# Side chains at the interface of a minibinder and copper resistance protein C

The target is copper resistance protein C from Dyella.

Target sequence: MSLRHHFGTFLIAAACTVASLSASAHAILIDSTPKLNDTVSAGHVDMVFTYNSKIDQHRSRIVLVKEDKSETVLTIAANNTKPNELDTHADLTPGTYTIRWQALALDGHITRGDVPFTVTP

Starting minibinder sequence: MTRAEKIRRVAELERRYERLQRIYQRVKRRHERAVAAGDDPALAARLSRRMDRLLERMWAVQWAIAEVLPDYFEILRRGGSALAALQ

Computed backbone of the complex, before any changes:
Amino acid sequence: MSLRHHFGTFLIAAACTVASLSASAHAILIDSTPKLNDTVSAGHVDMVFTYNSKIDQHRSRIVLVKEDKSETVLTIAANNTKPNELDTHADLTPGTYTIRWQALALDGHITRGDVPFTVTP
Amino acid sequence: MTRAEKIRRVAELERRYERLQRIYQRVKRRHERAVAAGDDPALAARLSRRMDRLLERMWAVQWAIAEVLPDYFEILRRGGSALAALQ
């Protein structure tokens, strides 16, 4: 009698697990430097964006957006030892900036996000 | 557009994206094999260009979803699903 309820529960859980795996295929940003709303010193700024899955570093994109809304595509460095990261840099003057990132996971899923930050003298 | 119309449109666009993604994966595996073999650089270059064109089409589909659901990319960033958000 009680085992029939456990069988039905397993089937429902299995269906939910399949849906969850499909949803989790997207690359999710799990850490960044600069962090969301960070303040950093002017000059050479190294930037790292860390994802929960492997990223195609060649076909992903990092765009620097300035206060005047102008955009610059930043060069992503190859990083064979950390395939879940996008590494870049820029020389920045004081101001307010936003990184628009676009991550291509190796399975072809594309995600996007923003990281605003401030540069001080 | 009604909520039911948005659900149908997003479902159609997501099916199109998934079809393109499957093609992309096949081309990507072919490209990986061509690079590993190293004996036909012209083939590797052609496969790389095909991957780029598939990505352009996949991006266009995502923009079409975002026209229906303006917070689409934020939903993806949080690990969510567009259809779940509409329901």

All structures and outcomes here are computed predictions, and none has been checked by experiment.

## Contacts across the three helices

What happens with arginine in place of the binder's Tyr24 and leucine in place of its Arg77?

Prediction: The pair is predicted to be strongly deleterious. In the starting design, Tyr24 on helix 1 rests against target Gly108, and Arg77 on helix 3 against target Trp101. The variant cannot be placed reliably on the target, and neither mutation can be blamed alone. The starting design remains the baseline.

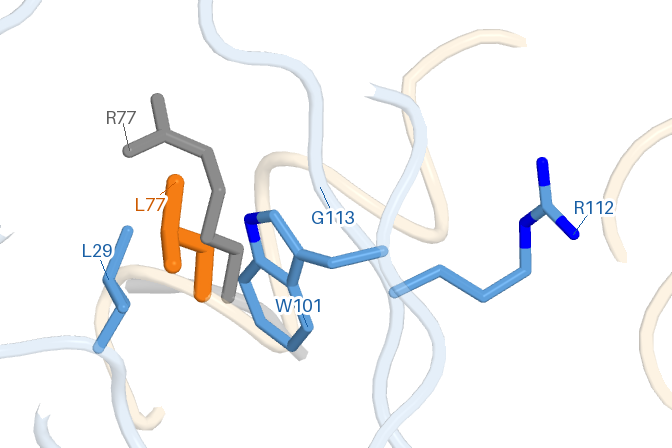
Leucine in place of Arg77, with the old side chain gray, the new one orange, and target Leu29, Trp101, Arg112 and Gly113 blue. Dashes in these pictures mark polar contacts in a single prediction; only those that persist from model to model count as bonds in the text.

How does the binder fare with valine in place of Tyr24 and tryptophan in place of Met51?

Prediction: This step is predicted to be deleterious and is dropped. In the baseline, Tyr24 meets target Gly108, while Met51 on helix 2 lies against target Arg59. Shrinking one side chain and enlarging the other may spoil the fit, but there is no dependable model of the complex to show it.

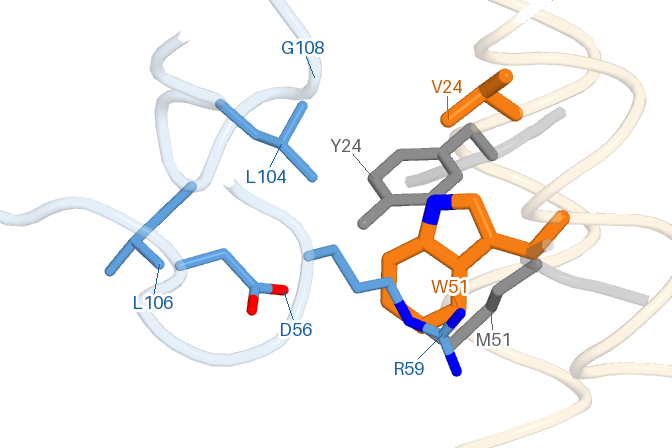
Valine in place of Tyr24 and tryptophan in place of Met51, with target Asp56, Arg59 and Gly108.

What follows from aspartate in place of Trp63 on the binder's helix 2?

Prediction: The mutation is predicted to be strongly beneficial. Where tryptophan leans on target Arg112, aspartate forms a salt bridge with it, suggesting that this positive side chain is better served by an opposite charge than by an aromatic ring. Binder Arg77 also gains a hydrogen bond to the backbone of Arg112. Asp63 enters the baseline.

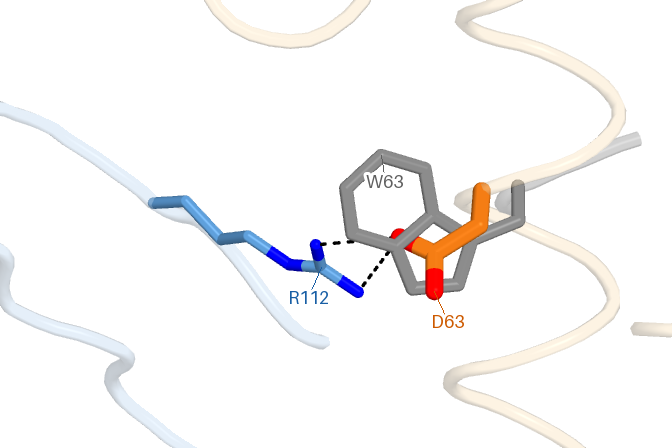
Aspartate in place of Trp63, beside target Arg112.

## Facing the target's Arg59 and Asp107 loops

Does phenylalanine in place of the binder's Tyr24 make a difference?

Prediction: It is predicted to be deleterious, so tyrosine stays. Either ring sits against target Gly108. Binder Met58, however, loses its contact with that glycine, while binder Lys28 gains a hydrogen bond to the backbone of target Leu106. The tyrosine hydroxyl seems to matter, though these contacts do not show why.

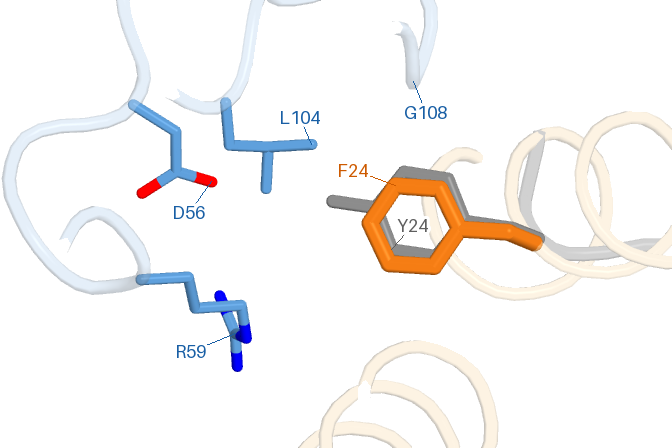
Phenylalanine in place of Tyr24, with target Asp56, Arg59, Leu104 and Gly108.

What is the effect of leucine in place of Asp52 on the binder's helix 2?

Prediction: A strongly deleterious effect is predicted. Asp52 forms a salt bridge with target Arg59, and the variant has no trustworthy bound arrangement. Leucine has a similar branched shape but no charge, so the lost pairing is the likely cause. The baseline keeps aspartate.

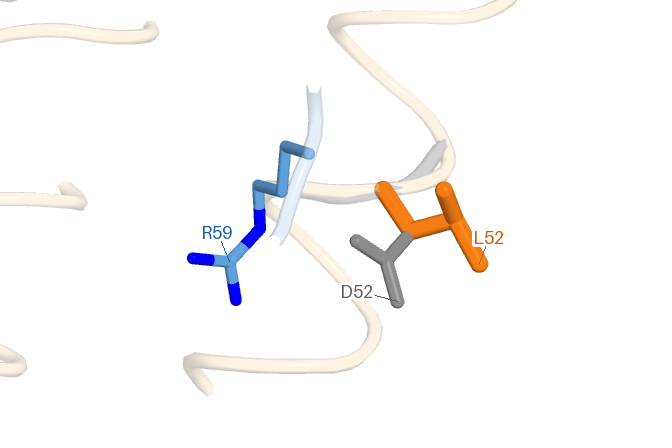
Leucine in place of Asp52 near target Arg59, with the variant superimposed on the baseline's pose.

How does the binder respond to histidine in place of Gln25 together with tyrosine in place of Ser48?

Prediction: Together they are predicted to be strongly deleterious, and neither is kept. Gln25 on helix 1 touches target Asp107 and hydrogen-bonds to its backbone, while Ser48 on helix 2 hydrogen-bonds to target Arg59. Rings may be unable to reproduce these polar contacts, but the variant's placement is uncertain and the two effects cannot be separated.

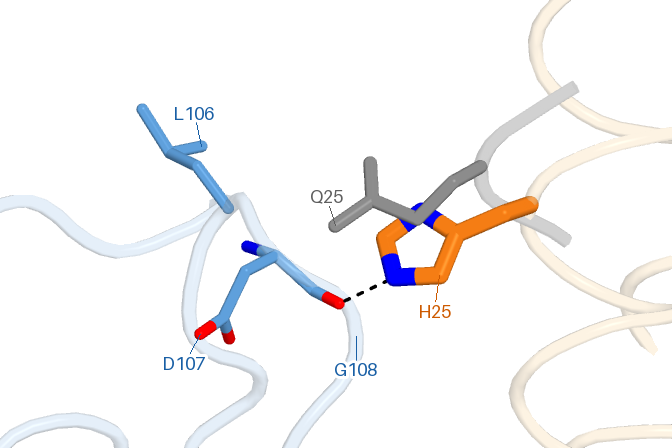
Histidine in place of Gln25, with target Leu106, Asp107 and Gly108.

## Along the target's Gly108 to Arg112 strand

What comes of serine in place of Met58 and threonine in place of Asp63, both on the binder's helix 2?

Prediction: The step is predicted to be strongly deleterious, leaving the baseline as it is. Met58 lies against target Gly108, whereas the shorter serine only grazes target Ile110. Uncharged Thr63 gives up the salt bridge to target Arg112 and finds no lasting contact. Binder Tyr17 also loses its hydrogen bond to the Gly108 backbone. Any of these losses could contribute.

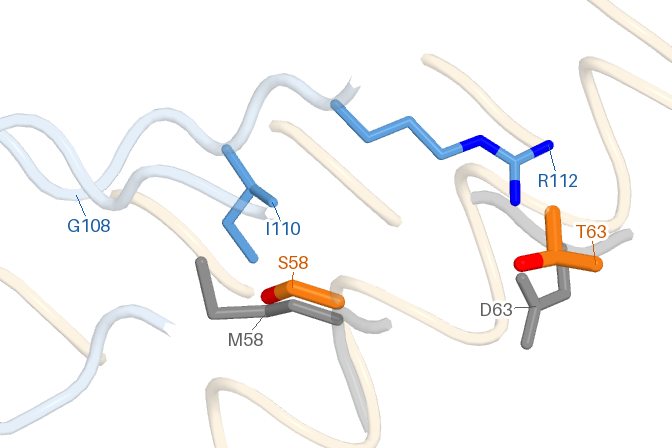
Serine in place of Met58 and threonine in place of Asp63, with target Gly108, Ile110 and Arg112.

What if the binder has arginine in place of Tyr17 and glutamine in place of Arg77?

Prediction: This pair is predicted to be beneficial, and both mutations join the baseline. On helix 1, Tyr17 hydrogen-bonds to the backbone of target Gly108 and Ile110, while Arg17 merely brushes target His109. On helix 3, Gln77 keeps the contact with target Trp101, adds target Ile28, and trades a hydrogen bond to the target backbone at Arg112 for bonds at Ala27 and Leu29. An amide can both donate and accept hydrogen bonds, which may suit that loop, but the gain belongs to the pair.

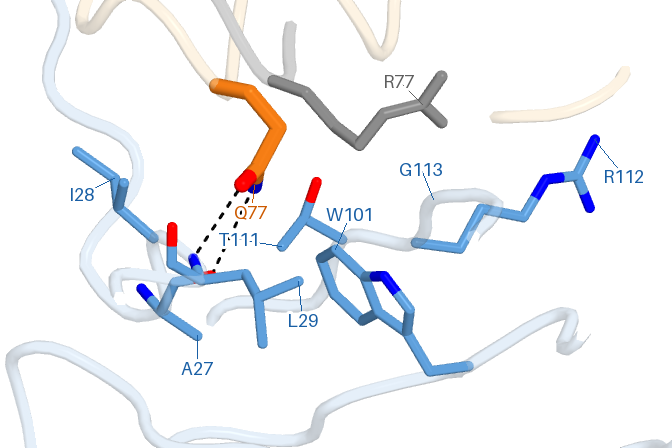
Glutamine in place of Arg77, with target Ala27, Ile28, Leu29, Trp101 and Arg112.

## Packing and polar contacts on helices 2 and 3

How does isoleucine in place of the binder's Met51 compare?

Prediction: Isoleucine is predicted to be deleterious and is not adopted. It still meets target Arg59, but the binder shifts on the target. Binder Gln21 loses its contacts with target Gly108 and His109, and binder Arg17 takes up a hydrogen bond to His109. Branching close to the backbone may fit here less easily than flexible methionine.

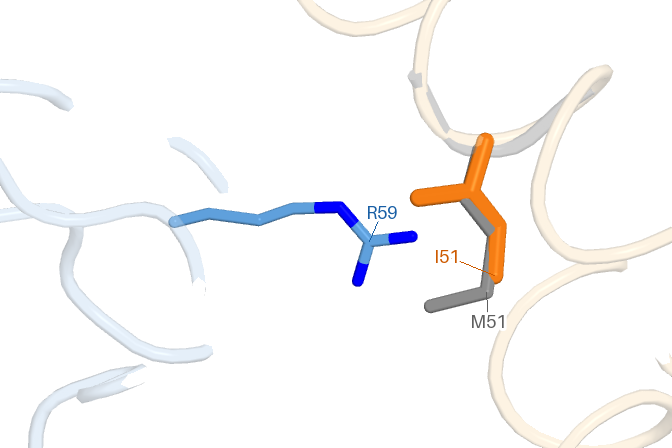
Isoleucine in place of Met51 beside target Arg59, with the old binder superimposed on the new pose.

What does glutamine in place of Leu76 do on the binder's helix 3?

Prediction: The change is predicted to be neutral. Both side chains only skim target Ile28, Ile110 and Thr111, which may be why exchanging a hydrophobic group for a polar one matters so little. Leu76 stays in the baseline.

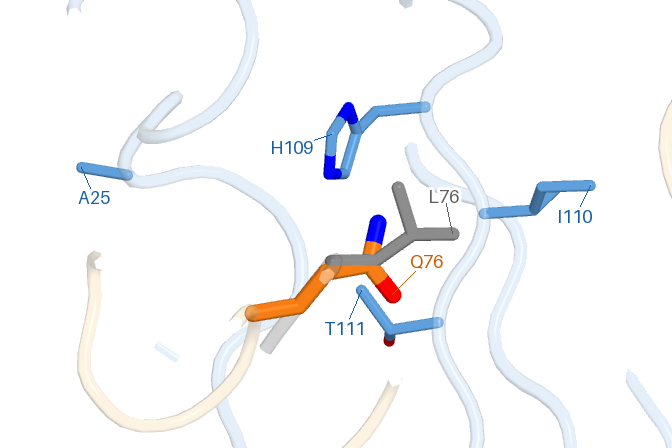
Glutamine in place of Leu76, with target Ala25, His109, Ile110 and Thr111.

And tryptophan in place of the binder's neighboring Gln77?

Prediction: This mutation is predicted to be strongly deleterious, so Gln77 remains. Tryptophan contacts target Trp101 and Gly113 and hydrogen-bonds to the backbone of target Arg112, much as the original arginine does. The bonds to the backbone of target Ala27 and Leu29 disappear, suggesting that reaching this loop is worth more than added bulk.

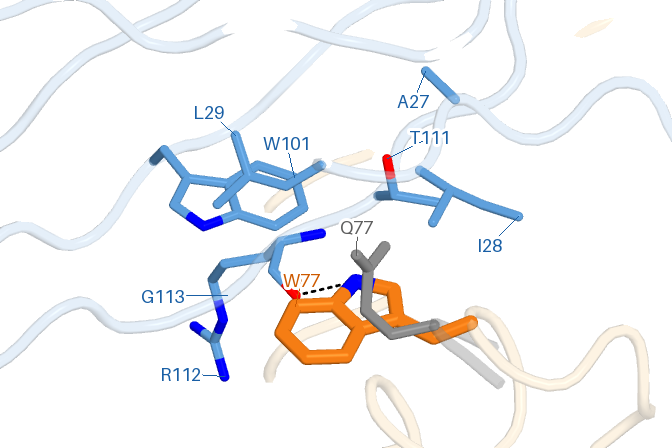
Tryptophan in place of Gln77, with target Ala27, Leu29, Trp101, Arg112 and Gly113.

## Helix 1 and the loop after helix 3

What results from arginine in place of Gln25 on the binder's helix 1?

Prediction: A neutral outcome is predicted, and the baseline retains glutamine. Arginine makes the same contact with target Asp107 and likewise hydrogen-bonds to its backbone. No salt bridge appears, so the added charge seems to offer little beyond what glutamine supplies.

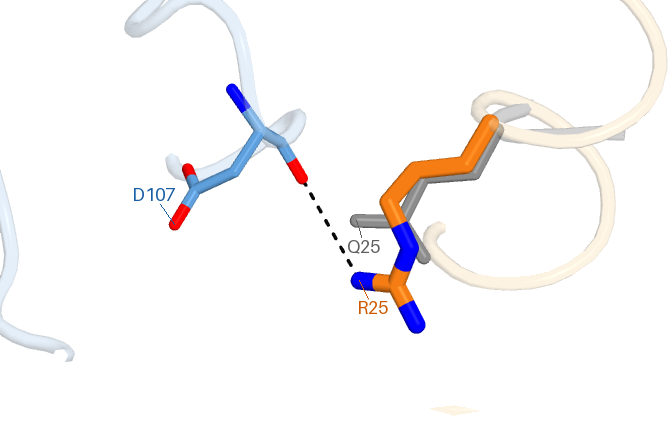
Arginine in place of Gln25, beside target Asp107.

Does anything change with glycine in place of the binder's Ser81?

Prediction: Glycine is predicted to be neutral. Neither residue holds a lasting contact with the target from this loop position, so removing the side chain probably leaves the interface undisturbed. Serine is retained.

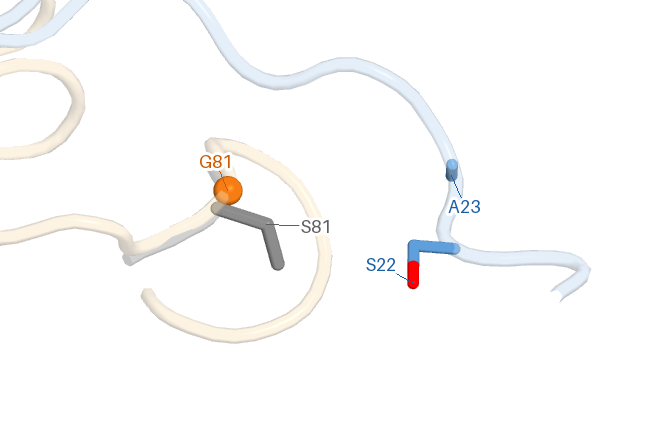
Glycine in place of Ser81, with target Ser22 and Ala23.

## Around the target's Gln102, Leu106 and Arg59

How does the binder fare with tryptophan in place of Leu55 on helix 2?

Prediction: The step is predicted to be strongly deleterious and is set aside. Leucine sits against target Leu104, while tryptophan touches target Ala103 and Ile110 as well. The broader contact does not explain the result, though the large ring may be hard to accommodate between the helix and the target's strands.

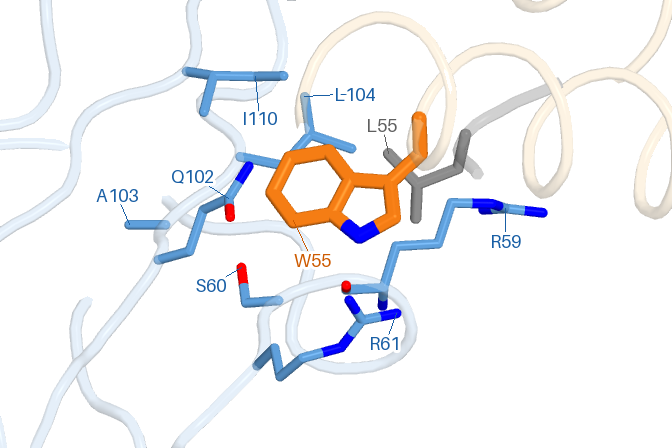
Tryptophan in place of Leu55, with target Arg59, Ala103, Leu104 and Ile110.

One helical turn along, what happens with valine in place of the binder's Trp59?

Prediction: Valine is predicted to be beneficial and becomes part of the baseline. Tryptophan spreads over target Gln102, Ile110, Thr111 and Arg112, whereas valine hardly reaches that surface. Binder Leu55 now meets target Ile110 and binder Lys28 meets target Leu106, although binder Tyr24 and Gln25 lose some packing. Removing bulk may let the neighbors settle more favorably.

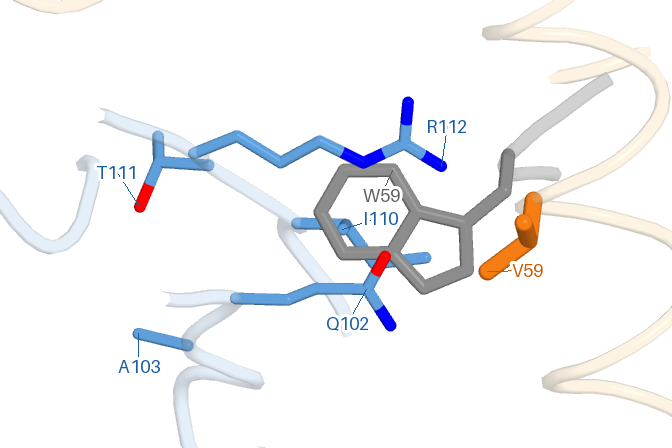
Valine in place of Trp59, with target Gln102, Ile110, Thr111 and Arg112.

What about isoleucine in place of Lys28 on the binder's helix 1?

Prediction: It is predicted to be neutral, and lysine stays. Both residues rest against target Leu106, suggesting that this contact relies on hydrocarbon more than on charge. Binder Tyr24 gains a hydrogen bond to target Asp56 and binder Gln21 loses packing against target His109, among adjustments that bring no net advantage.

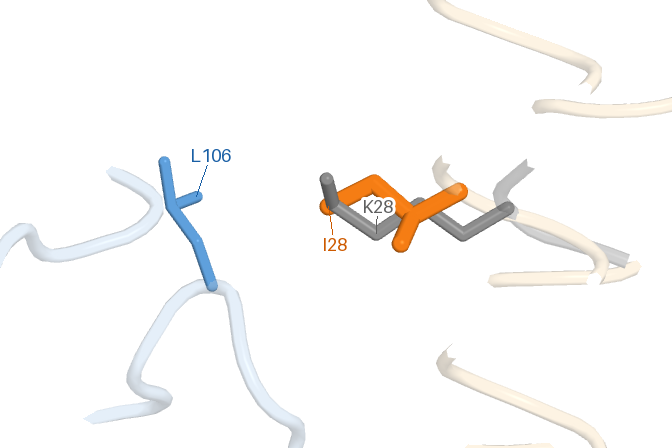
Isoleucine in place of Lys28, beside target Leu106.

What is the effect of alanine in place of the binder's Val59?

Prediction: The effect is predicted to be neutral, so the baseline keeps valine. Alanine loses a faint contact with target Gln102 and still grazes target Ile110 and Arg112. This fits the idea that valine's advantage over tryptophan comes from its smaller size.

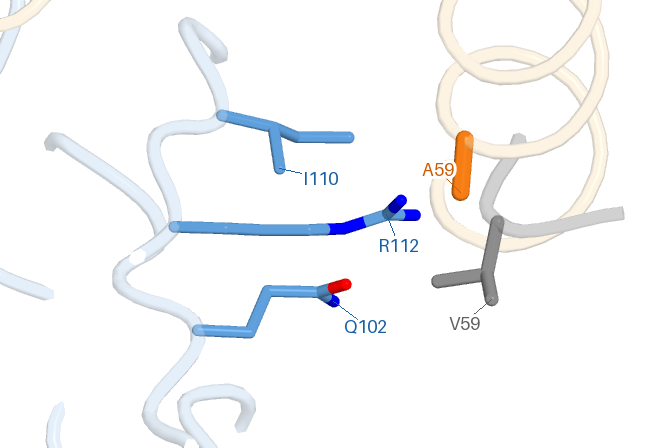
Alanine in place of Val59, with target Gln102, Ile110 and Arg112.

How does the binder respond to glutamate in place of Met51?

Prediction: This mutation is predicted to be neutral and is not carried forward. Glutamate preserves the packing against target Arg59 and adds a salt bridge to it, but also brings a negative charge close to target Asp56. Attraction and repulsion may roughly cancel.

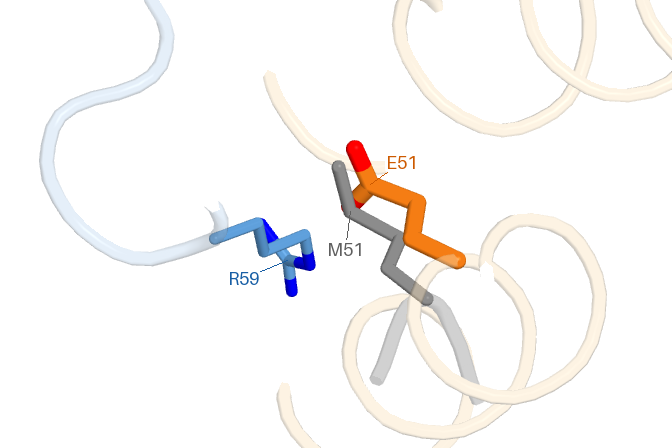
Glutamate in place of Met51, beside target Arg59.

## The whole interface

The best design has arginine in place of Tyr17, valine in place of Trp59, aspartate in place of Trp63 and glutamine in place of Arg77. Relative to the start, the combination is predicted to be strongly beneficial, and its interface is modelled with confidence.

Final sequence: MTRAEKIRRVAELERRRERLQRIYQRVKRRHERAVAAGDDPALAARLSRRMDRLLERMVAVQDAIAEVLPDYFEILQRGGSALAALQ

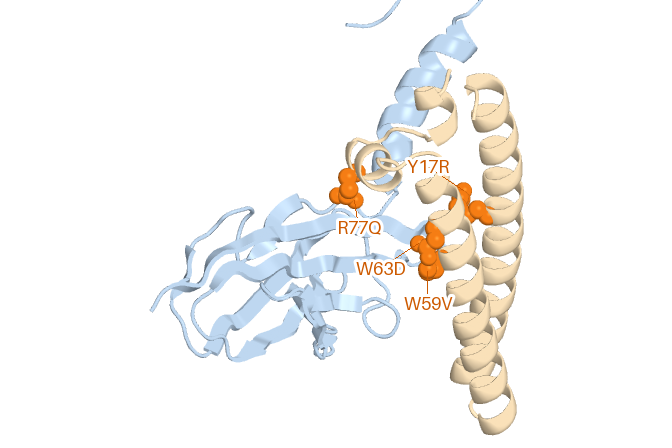
The final complex, with the target pale blue, the binder pale orange and the side chains that differ from the start as orange spheres.

The predictions favor acidic partners for two target arginines: binder Asp52 for Arg59 and binder Asp63 for Arg112. They also favor polar side chains that reach the target's backbone, with binder Gln77 bonding to Ala27 and Leu29, and glutamine or arginine at binder position 25 bonding to Asp107. In the final model, binder Gln21 and Gln62 add backbone bonds, Ser48 bonds to target Arg59, and Phe73 lies against target Thr111 and Arg112, though no step tests these four individually.

For the binder's packing, the predictions favor tyrosine at 24, leucine at 55, a small residue such as valine or alanine at 59, and a flexible one such as methionine or glutamate at 51. Positions 28, 76 and 81 tolerate the replacements tried. They disfavor tryptophan at 55, 59, 63 or 77, isoleucine at 51, removing the hydroxyl of Tyr24, and giving up either salt bridge.